# Swapping side chains on a minibinder for a leucine-rich repeat protein

Target, a leucine-rich repeat protein: MKKLLELLNKKGIKYLIQDNKITVDGNLNLRNRGIKALPENLSINGDLILTHTKIEALPKNFSVSGDLDLRNTEIKTIPEKVFIGGYLYLTNTEIKALPKNFSISGSLNLANTEITALPESLSVKGDLNLTMTKIKVLPKNFFIGGSLYLGFTEIEALPENFSIKGDLDLKYSKIKILPENLSIGGKLNIESTSIRELPDNLSVGTGLYLDIDKIQNIAYRKNCEDNSQTIFACWVNNGFAIQMNDFFGTFQEFEKMVDEKYSGKIAIEYKKLADTCIKELTEKLKIL

Starting binder: MTKREKEFQHQLKEIEDLFQMARQMLDALINSDDGYNKEELKALIYFLEYLKETIDKFKKEFL

Structure prediction before any mutation:
């Protein structure tokens, strides 16, 4: 307690002590300090940065109205009753579990932690980052309002009819098959997985990243024009889509993009390649 | 702090985290008892390209 109050006074940060409660009115940056614990009944009306501290646990009756940054700390648990109004960063910690019915209003970053499972009824209004964790399965009931990052994980399957409004990153995971009716509002990344075909009713909003040599139900051309361009066609969103670099869309949208960005022979070549990919994919899909 | 400044800070934290994860992958390769293997090196290269793409998006949006 004394060290915190001395720091608050030194930095000119407004605070109130009332009935053994400390309320800090503003952002508090404690990065790289040798702090091992926080006082009980601490409330931060702002962001709290504890990055590279020696914190092992959060105190009783603790709240942060903004972001809580616990990256590169020794924290091992999150108490069942804690309020965090913004983002929660737990990257590069030894945390192994979250409490039941845990809820965060912002994004939750658990990258490179010891997490192996998520609690039932987890609710994250923003993005959930599980990159480089040992997670193998998702709970039956949970909510993610944004993107889900599962890259470099041991995830083996996704729930039936799985839907994400943002991006879904499965790069370097153990997944072998995508569920039917998978719906991704943003980008889907399945690079460096064992997936070999796209499901029939796949919905993808803005981009599809995959190993073109491994996916059976696409058609592609490599080394276009400058030896760095790859173009492919796939069947998603109940129709043909073209992917080239960051472009993703219908053939008509591709033609418009190409006419806006390129001229002459290059524009004609890209349109030809896309058309060729669609024709080849049409023949592949007729076997069905 | 504005919404744009807040988003700037969130993306900067993401870049810092990716950099630290890349260093951890490299440290694991250096300390391997069996020496390096090609699959681990390919994963590191792929991760470094992901980091570069993230930085390029950040620069385009904020710089």
């Amino acid at each position: 307690m004394k060290k915190l109050l001395e720091l608050l006074n030194k930095k000119g940060i407004k605070y109130l002590i009332q009935d053994n409660k400390i309320t800090v009115d503003g952002n508090l940056n404690l990065r790289n300090r040798g702090i091992k614990a926080l006082p009980e009944n601490l409330s931060i009306n702002g962001d709290l940065i504890l990055t590279h501290t020696k914190i092992e646990a959060l105190p009783k009756n603790f709240s942060v109205s903004g972001d809580l940054d616990l990256r590169n700390t020794e924290i091992k648990t999150i108490p069942e009753k804690v309020f965090i109004g913004g983002y929660l960063y737990l990257t590069n910690t030894e945390i192994k579990a979250l409490p039941k019915n845990f809820s965060i209003s912002g994004s939750l970053n658990l990258a490179n932690t010891e997490i192996t499972a998520l609690p039932e009824s987890l609710s994250v209004k923003g993005d959930l980052n599980l990159t480089m964790t040992k997670i193998k399965v998702l709970p039956k009931n949970f909510f993610i309002g944004g993107s889900l990052y599962l890259g470099f994980t041991e995830i083996e399957a996704l729930p039936e009819n799985f839907s994400i409004k943002g991006d879904l990153d499965l790069k370097y995971s153990k997944i072998k098959i995508l569920p039917e009716n998978l719906s991704i509002g943003g980008k889907l990344n399945i690079e460096s997985t064992s997936i070999r075909e796209l499901p029939d009713n796949l919905s993808v909003g803005t981009g599809l990243y995959l190993d073109i040599d491994k996916i059976q139900n696409i058609a592609y051309r490599k080394n276009c024009e400058d030896n760095s361009q790859t173009i492919f066609a796939c069947w998603v969103n109940n129709g043909f889509a073209i992917q080239m670099n960051d472009f993703f869309g219908t053939f008509q949208e591709f033609e418009k993009m190409v006419d806006e960005k390129y001229s002459g022979k290059i524009a004609i070549e890209y349109k030809k390649l896309a058309d060729t990919c669609i024709k080849e994919l049409t023949e592949k899909l007729k076997i069905l | 702090m504005t919404k744009r400044e807040k988003e700037f800070q969130h993306q900067l934290k993401e870049i810092e985290d990716l950099f630290q994860m890349a260093r951890q992958m490299l440290d694991a390769l250096i300390n391997s008892d069996d020496g390096y293997n090609k699959e681990e090196l390919k994963a590191l290269i792929y991760f470094l390209e992901y980091l570069k793409e993230t930085i390029d998006k950040f620069k385009k949006e904020f710089l």

All structures and outcomes here are model predictions, untested by experiment.

## Round 1: H10Y/Y46N

Problem: Binder H10 hydrogen-bonds to target D67 and Y87, while binder Y46 rests against target K171 and Y172. How does H10Y/Y46N compare with the starting baseline?

Solution: It underperforms badly in silico, and no reliable binding pose emerges. Either swap could be responsible.

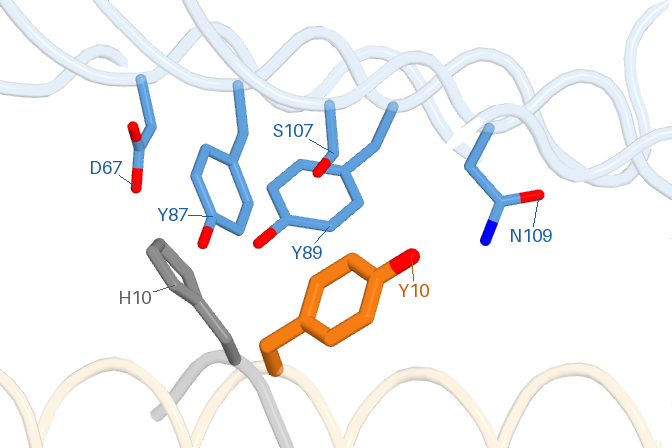
H10Y near target D67, Y87 and Y89, with the old side chain gray, the new one orange and target residues blue. Here and below, any dashes link polar atoms that lie close in one sampled model; the description keeps to bonds found in a majority of the models.

## Round 2: H10Y/Q11R

Problem: Binder H10 bonds to target D67 and Y87; its neighbor Q11 has no lasting target contact. What does H10Y/Q11R do?

Solution: The predicted effect is strongly negative, again without a dependable pose. Suspicion falls on the shared swap, H10Y.

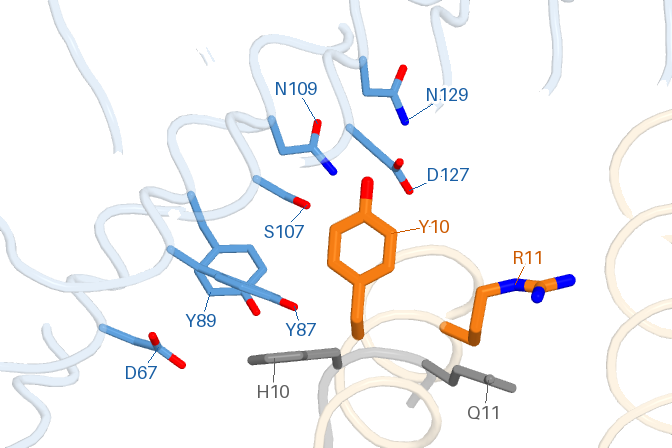
H10Y/Q11R near target D67, Y87 and Y89.

## Round 3: Q11R/Y46N

Problem: Binder Q11 makes no stable contact, and Y46 lies against target K171 and Y172. How does Q11R/Y46N fare?

Solution: It scores above the baseline and replaces it. R11 stays unengaged, N46 meets target F152 and Y172, and binder Y50 now touches target F152 and hydrogen-bonds to D169. The smaller asparagine may let helix 2 settle closer. This further implicates H10Y in the earlier losses.

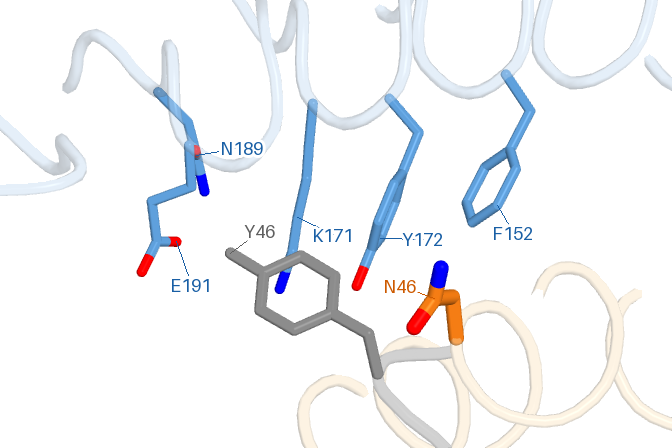
Y46N near target F152, K171 and Y172.

## Round 4: H10L/N46F/F47V

Problem: Binder H10 contacts target D67 and Y87, N46 contacts target F152 and Y172, and F47 contacts target M132 and F152. What follows from H10L/N46F/F47V?

Solution: The variant falls far below the baseline, its placement uncertain. Leucine cannot make histidine's hydrogen bond and valine covers less surface than phenylalanine, so several causes are plausible.

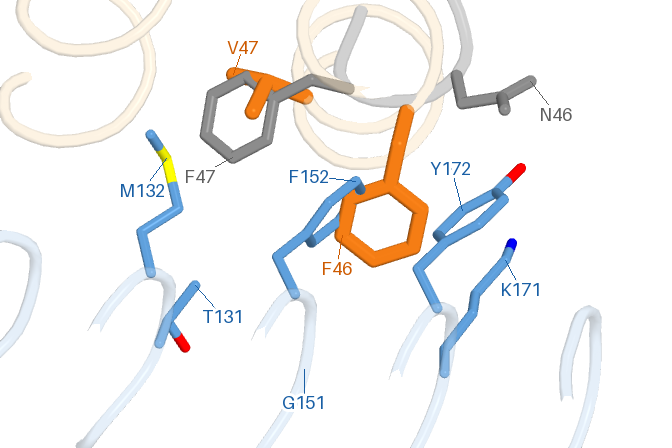
N46F/F47V laid onto the earlier pose, near target M132, F152 and Y172.

## Round 5: E14I/A43K/K57E

Problem: On the binder, E14 and K57 lack steady contacts, and A43 grazes target F152. What is the effect of E14I/A43K/K57E?

Solution: The predicted effect is positive, and all three swaps join the baseline. I14 brushes target N109, K43 lies along target M132 and F152, and E57 forms a salt bridge with target K187. Binder K6 gains contact with target Y87, though Q20 loses its bond to target N72. Lysine's long hydrocarbon stem and the new charge pair may both help.

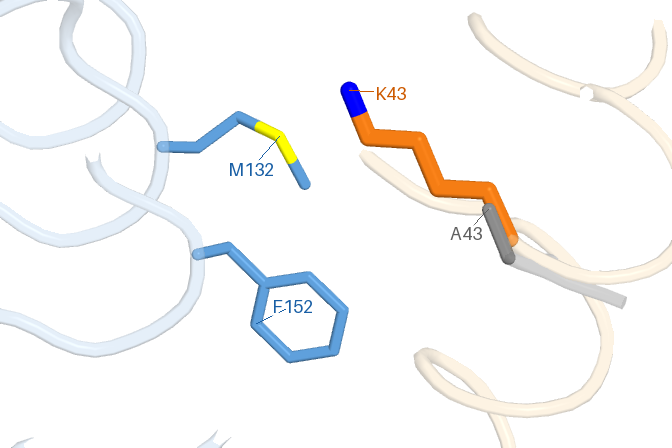
A43K beside target M132 and F152.

## Round 6: E7R/F47Y

Problem: Binder E7 skims target Y87, and F47 sits against target M132 and F152. Where does E7R/F47Y land?

Solution: Far below the baseline, with no trustworthy pose. Tyrosine's hydroxyl may suit that hydrophobic patch poorly, but the charge reversal at position 7 could also be responsible.

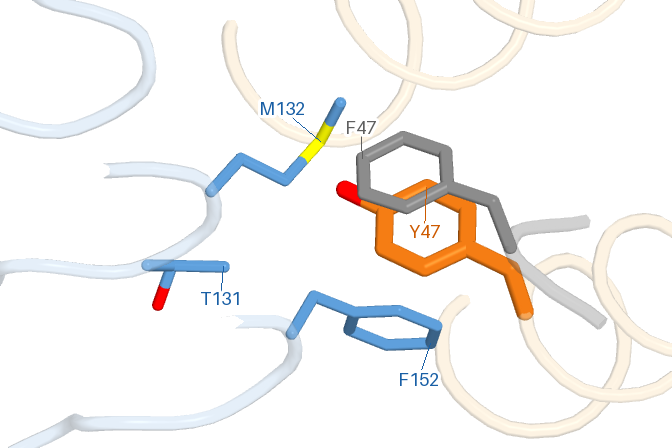
F47Y near target T131, M132 and F152.

## Round 7: K6R/Q24S/E53W/E57D

Problem: Binder K6, E53 and E57 form salt bridges with target D67, K171 and K187, respectively. Binder Q24 hydrogen-bonds to target N112. How does K6R/Q24S/E53W/E57D perform?

Solution: It underperforms in silico. R6 and D57 keep their bridges, although D57 sits near the like-charged target D167. S24 loses its bond, and W53 trades its bridge for contact with target N189. The poorer charge matching may outweigh new contacts made by binder Y50 and K60.

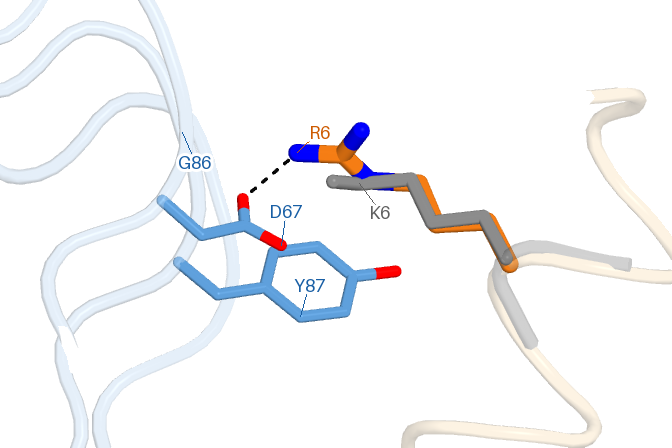
K6R near target D67 and Y87.

## Round 8: K6I/E7V/F47H/K60R

Problem: Binder K6 and K60 pair with target D67 and D246, E7 grazes target Y87, and F47 leans on target M132 and F152. What happens with K6I/E7V/F47H/K60R?

Solution: The predicted effect is sharply negative, and the pose is unresolved. Isoleucine cannot form a salt bridge, and histidine makes position 47 more polar; either might matter.

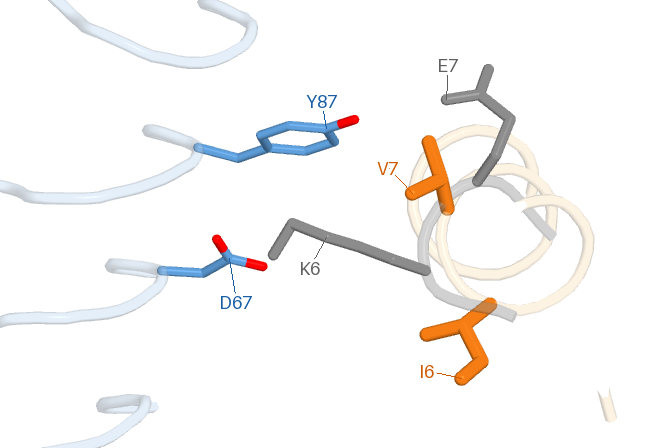
K6I/E7V laid onto the earlier pose, near target D67 and Y87.

## Round 9: H10R/Q24M

Problem: Binder H10 now nestles against target Y87 and Y89, hydrogen-bonding to the latter, while Q24 bonds to target N112. How does H10R/Q24M compare?

Solution: It scores far below the baseline. R10 loses target Y89 and pairs with target D67, while binder K6 shifts from there to target D47. M24 only brushes target N92 and N112. Arginine may be taking its neighbor's partner at the cost of ring contacts.

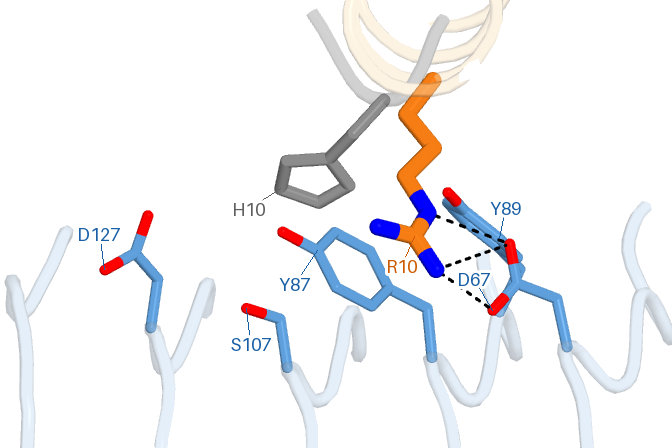
H10R near target D67, Y87 and Y89.

## Round 10: D17E/E53S

Problem: Binder D17 pairs with target R71 and hydrogen-bonds to target T91. Binder E53 pairs with target K171, near the like-charged E191. What does D17E/E53S bring?

Solution: The predicted effect is negative. E17 keeps its partners and adds a bond to target N109, while S53 offers target K171 only a hydrogen bond. Losing that salt bridge, as in round 7, is a plausible cost, though the longer E17 could contribute.

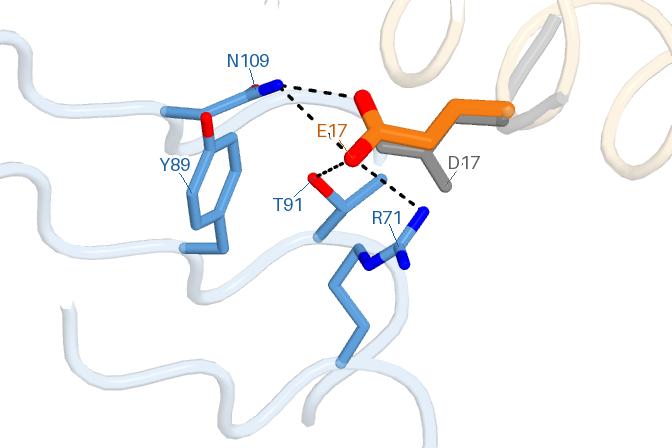
D17E near target R71, T91 and N109.

## Round 11: I14L/M21L/N46D/E61R

Problem: Binder I14 grazes target N109, M21 covers target A111 and N112, N46 meets target F152 and Y172, and E61 is unengaged. How does I14L/M21L/N46D/E61R fare?

Solution: It underperforms heavily in silico. L14 skims target N129, L21 exchanges target A111 for M132, and R61 remains unengaged. D46 hydrogen-bonds to target Y172, but both it and binder Y50 lose target F152. A charge beside that hydrophobic ring may loosen helix 2.

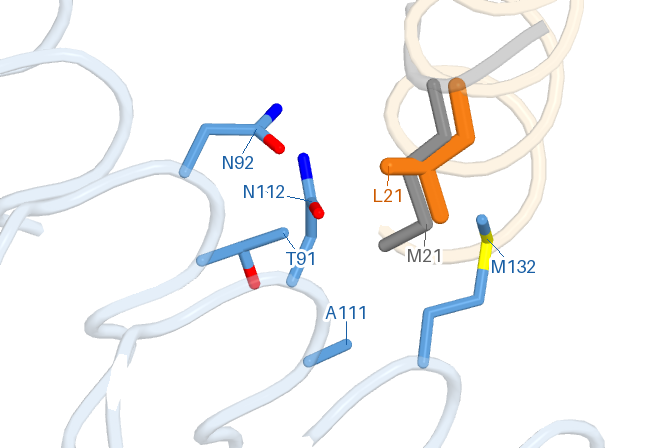
M21L near target A111, N112 and M132.

## Round 12: H10Y/L18Q/Y36I/I45F

Problem: Binder H10 contacts target Y87 and Y89; binder L18, Y36 and I45 have no consistent target partners. What comes of H10Y/L18Q/Y36I/I45F?

Solution: It outperforms the baseline in silico, and all four swaps carry forward. Y10 spans target Y87, Y89, S107 and D127, hydrogen-bonding to D127. The other three remain off the interface, while binder Y50 adds target T131 and K171. Given rounds 1 and 2, tyrosine's fit apparently depends on the surrounding sequence, and the accompanying swaps may help indirectly.

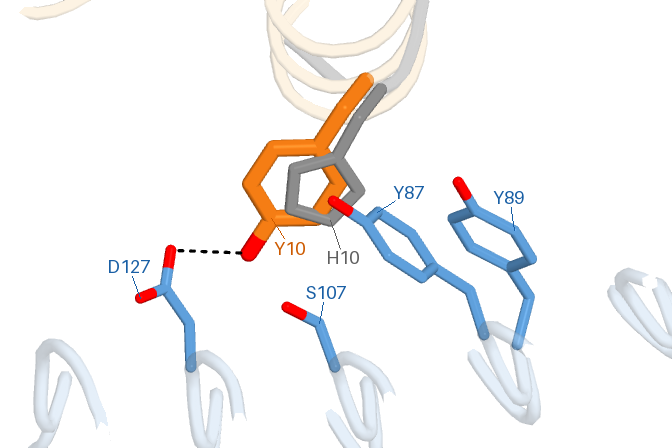
H10Y among target Y87, Y89, S107 and D127.

## Round 13: Q24M/M25L

Problem: Binder Q24 hydrogen-bonds to target N112, and M25 lightly touches target M132. What does Q24M/M25L do?

Solution: It scores about level with the baseline, which stays. M24 rests against target N92, and binder L25 and M21 against target M132. Added packing may offset the lost bond, which also makes H10R the likelier cause in round 9.

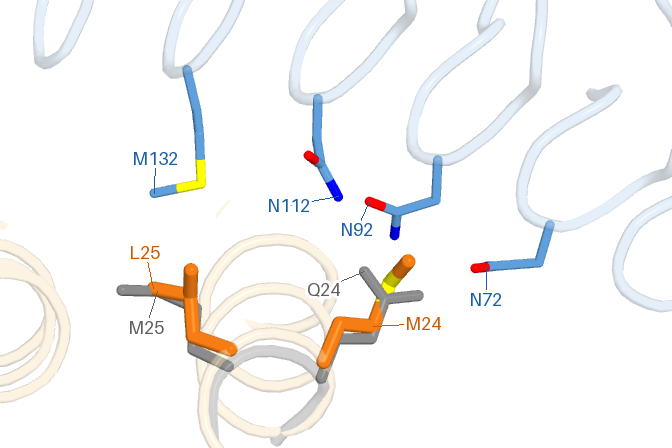
Q24M/M25L near target N92, N112 and M132.

## Round 14: K6T/E7F/Q24H/Y50M

Problem: Binder K6 pairs with target D67, E7 skims target Y87, and Q24 bonds to target N112. Binder Y50 covers target T131, F152 and K171 and hydrogen-bonds to D169. How does K6T/E7F/Q24H/Y50M perform?

Solution: It drops far below the baseline, without a credible pose. Removing both K6's charge and Y50's ring and hydroxyl may weaken the predicted grip of both helices.

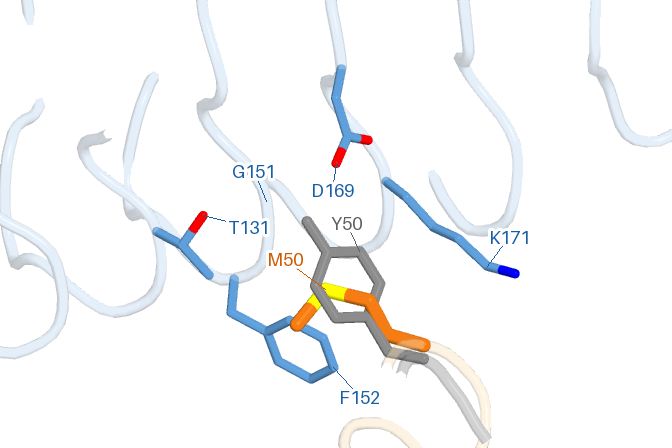
Y50M laid onto the earlier pose, near target F152, D169 and K171.

## Round 15: F19Y/D33S/N46Y/Y50S

Problem: Binder F19 and D33 lack steady contacts, N46 meets target F152 and Y172, and Y50 spans target T131, F152, D169 and K171. What follows from F19Y/D33S/N46Y/Y50S?

Solution: The predicted effect is negative. Y19 and S33 stay unengaged and Y46 keeps the same partners, but S50 merely brushes target K171. Serine is probably too short to replace tyrosine's packing and its bond to target D169.

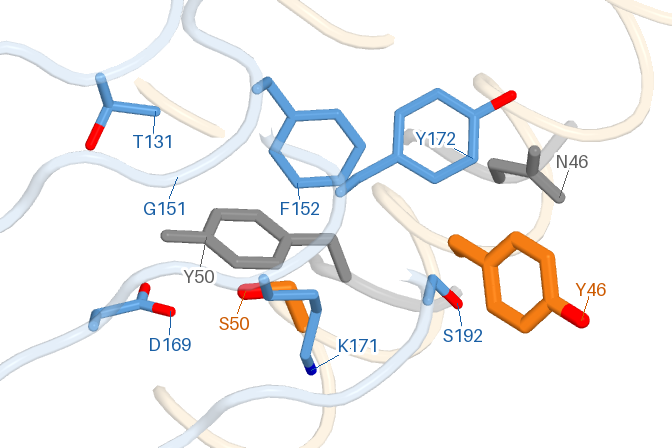
Y50S/N46Y near target F152, D169, K171 and Y172.

## Round 16: M25L/L41V

Problem: Binder M25 grazes target M132, while L41 has no stable target contact. How does M25L/L41V compare?

Solution: The predicted effect is roughly neutral, so the baseline stands. L25 also grazes target M132 and V41 stays unengaged, though binder K43 loses target F152. These conservative, peripheral swaps seem to matter little.

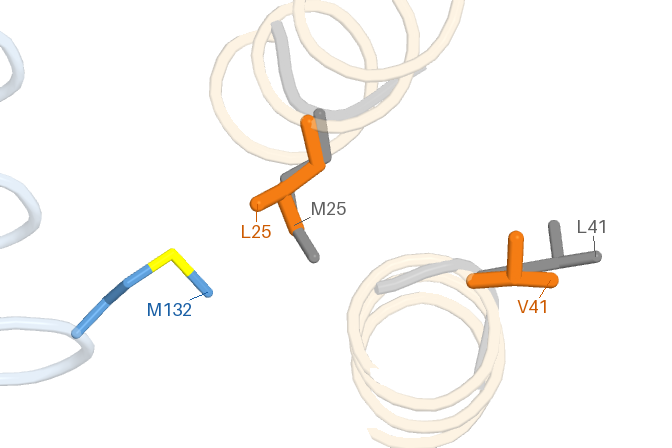
M25L/L41V with target M132.

## Round 17: F19A/D33P/D34K

Problem: Binder F19 in helix 1 and loop residues D33 and D34 make no lasting target contacts. What does F19A/D33P/D34K change?

Solution: It ties approximately with the baseline and is not kept. None of the new side chains engages the target, which probably explains the tolerance.

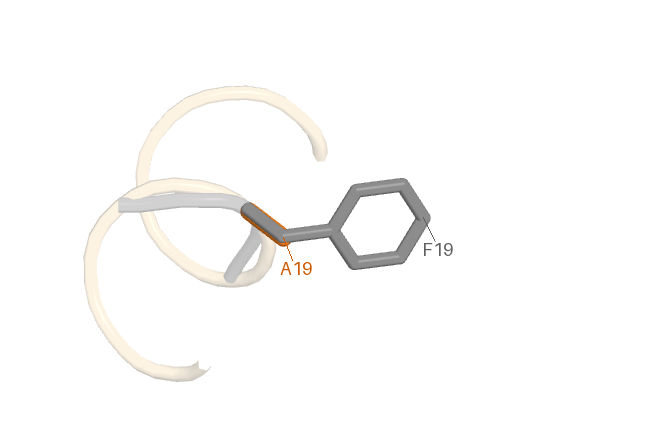
F19A, with no target residue close enough to be drawn.

## The final design

The round 12 design is the overall best. It carries H10Y/Q11R/E14I/L18Q/Y36I/A43K/I45F/Y46N/K57E, scores far above the start, and has a confidently predicted interface.

Final binder: MTKREKEFQYRLKIIEDQFQMARQMLDALINSDDGINKEELKKLFNFLEYLKETIDEFKKEFL

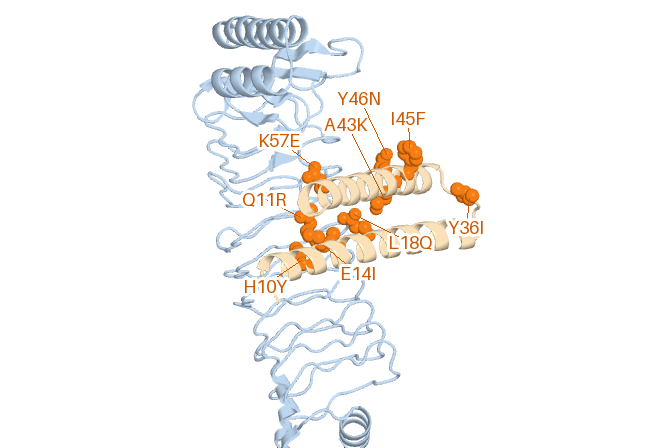
The final complex, with the target pale blue, the binder pale orange and side chains that differ from the start as orange spheres.

## What this target wants

On binder helix 1, the predictions favor K6 opposite target D67, and Y10 reaching across target Y87 and Y89 to D127, though that tyrosine succeeds only in the later sequence background. Binder K13 pairs with target D69, E16 and D17 with target R71, and M21 covers target A111 and N112.

On helix 2, they favor K43 and F47 against target M132 and F152, a small neutral N46 beside target Y172, and Y50 bonding to target D169. Acidic E53 and E57 match target K171 and K187, while K60 matches target D246.

The predictions disfavor variants that remove the charge at binder position 6 or 53, put leucine or arginine at 10, place an acid at 46, or replace F47 or Y50. Positions 24 and 25 and the loop's 33 and 34 look more forgiving. Because swaps always come in groups, each single-position preference remains an inference.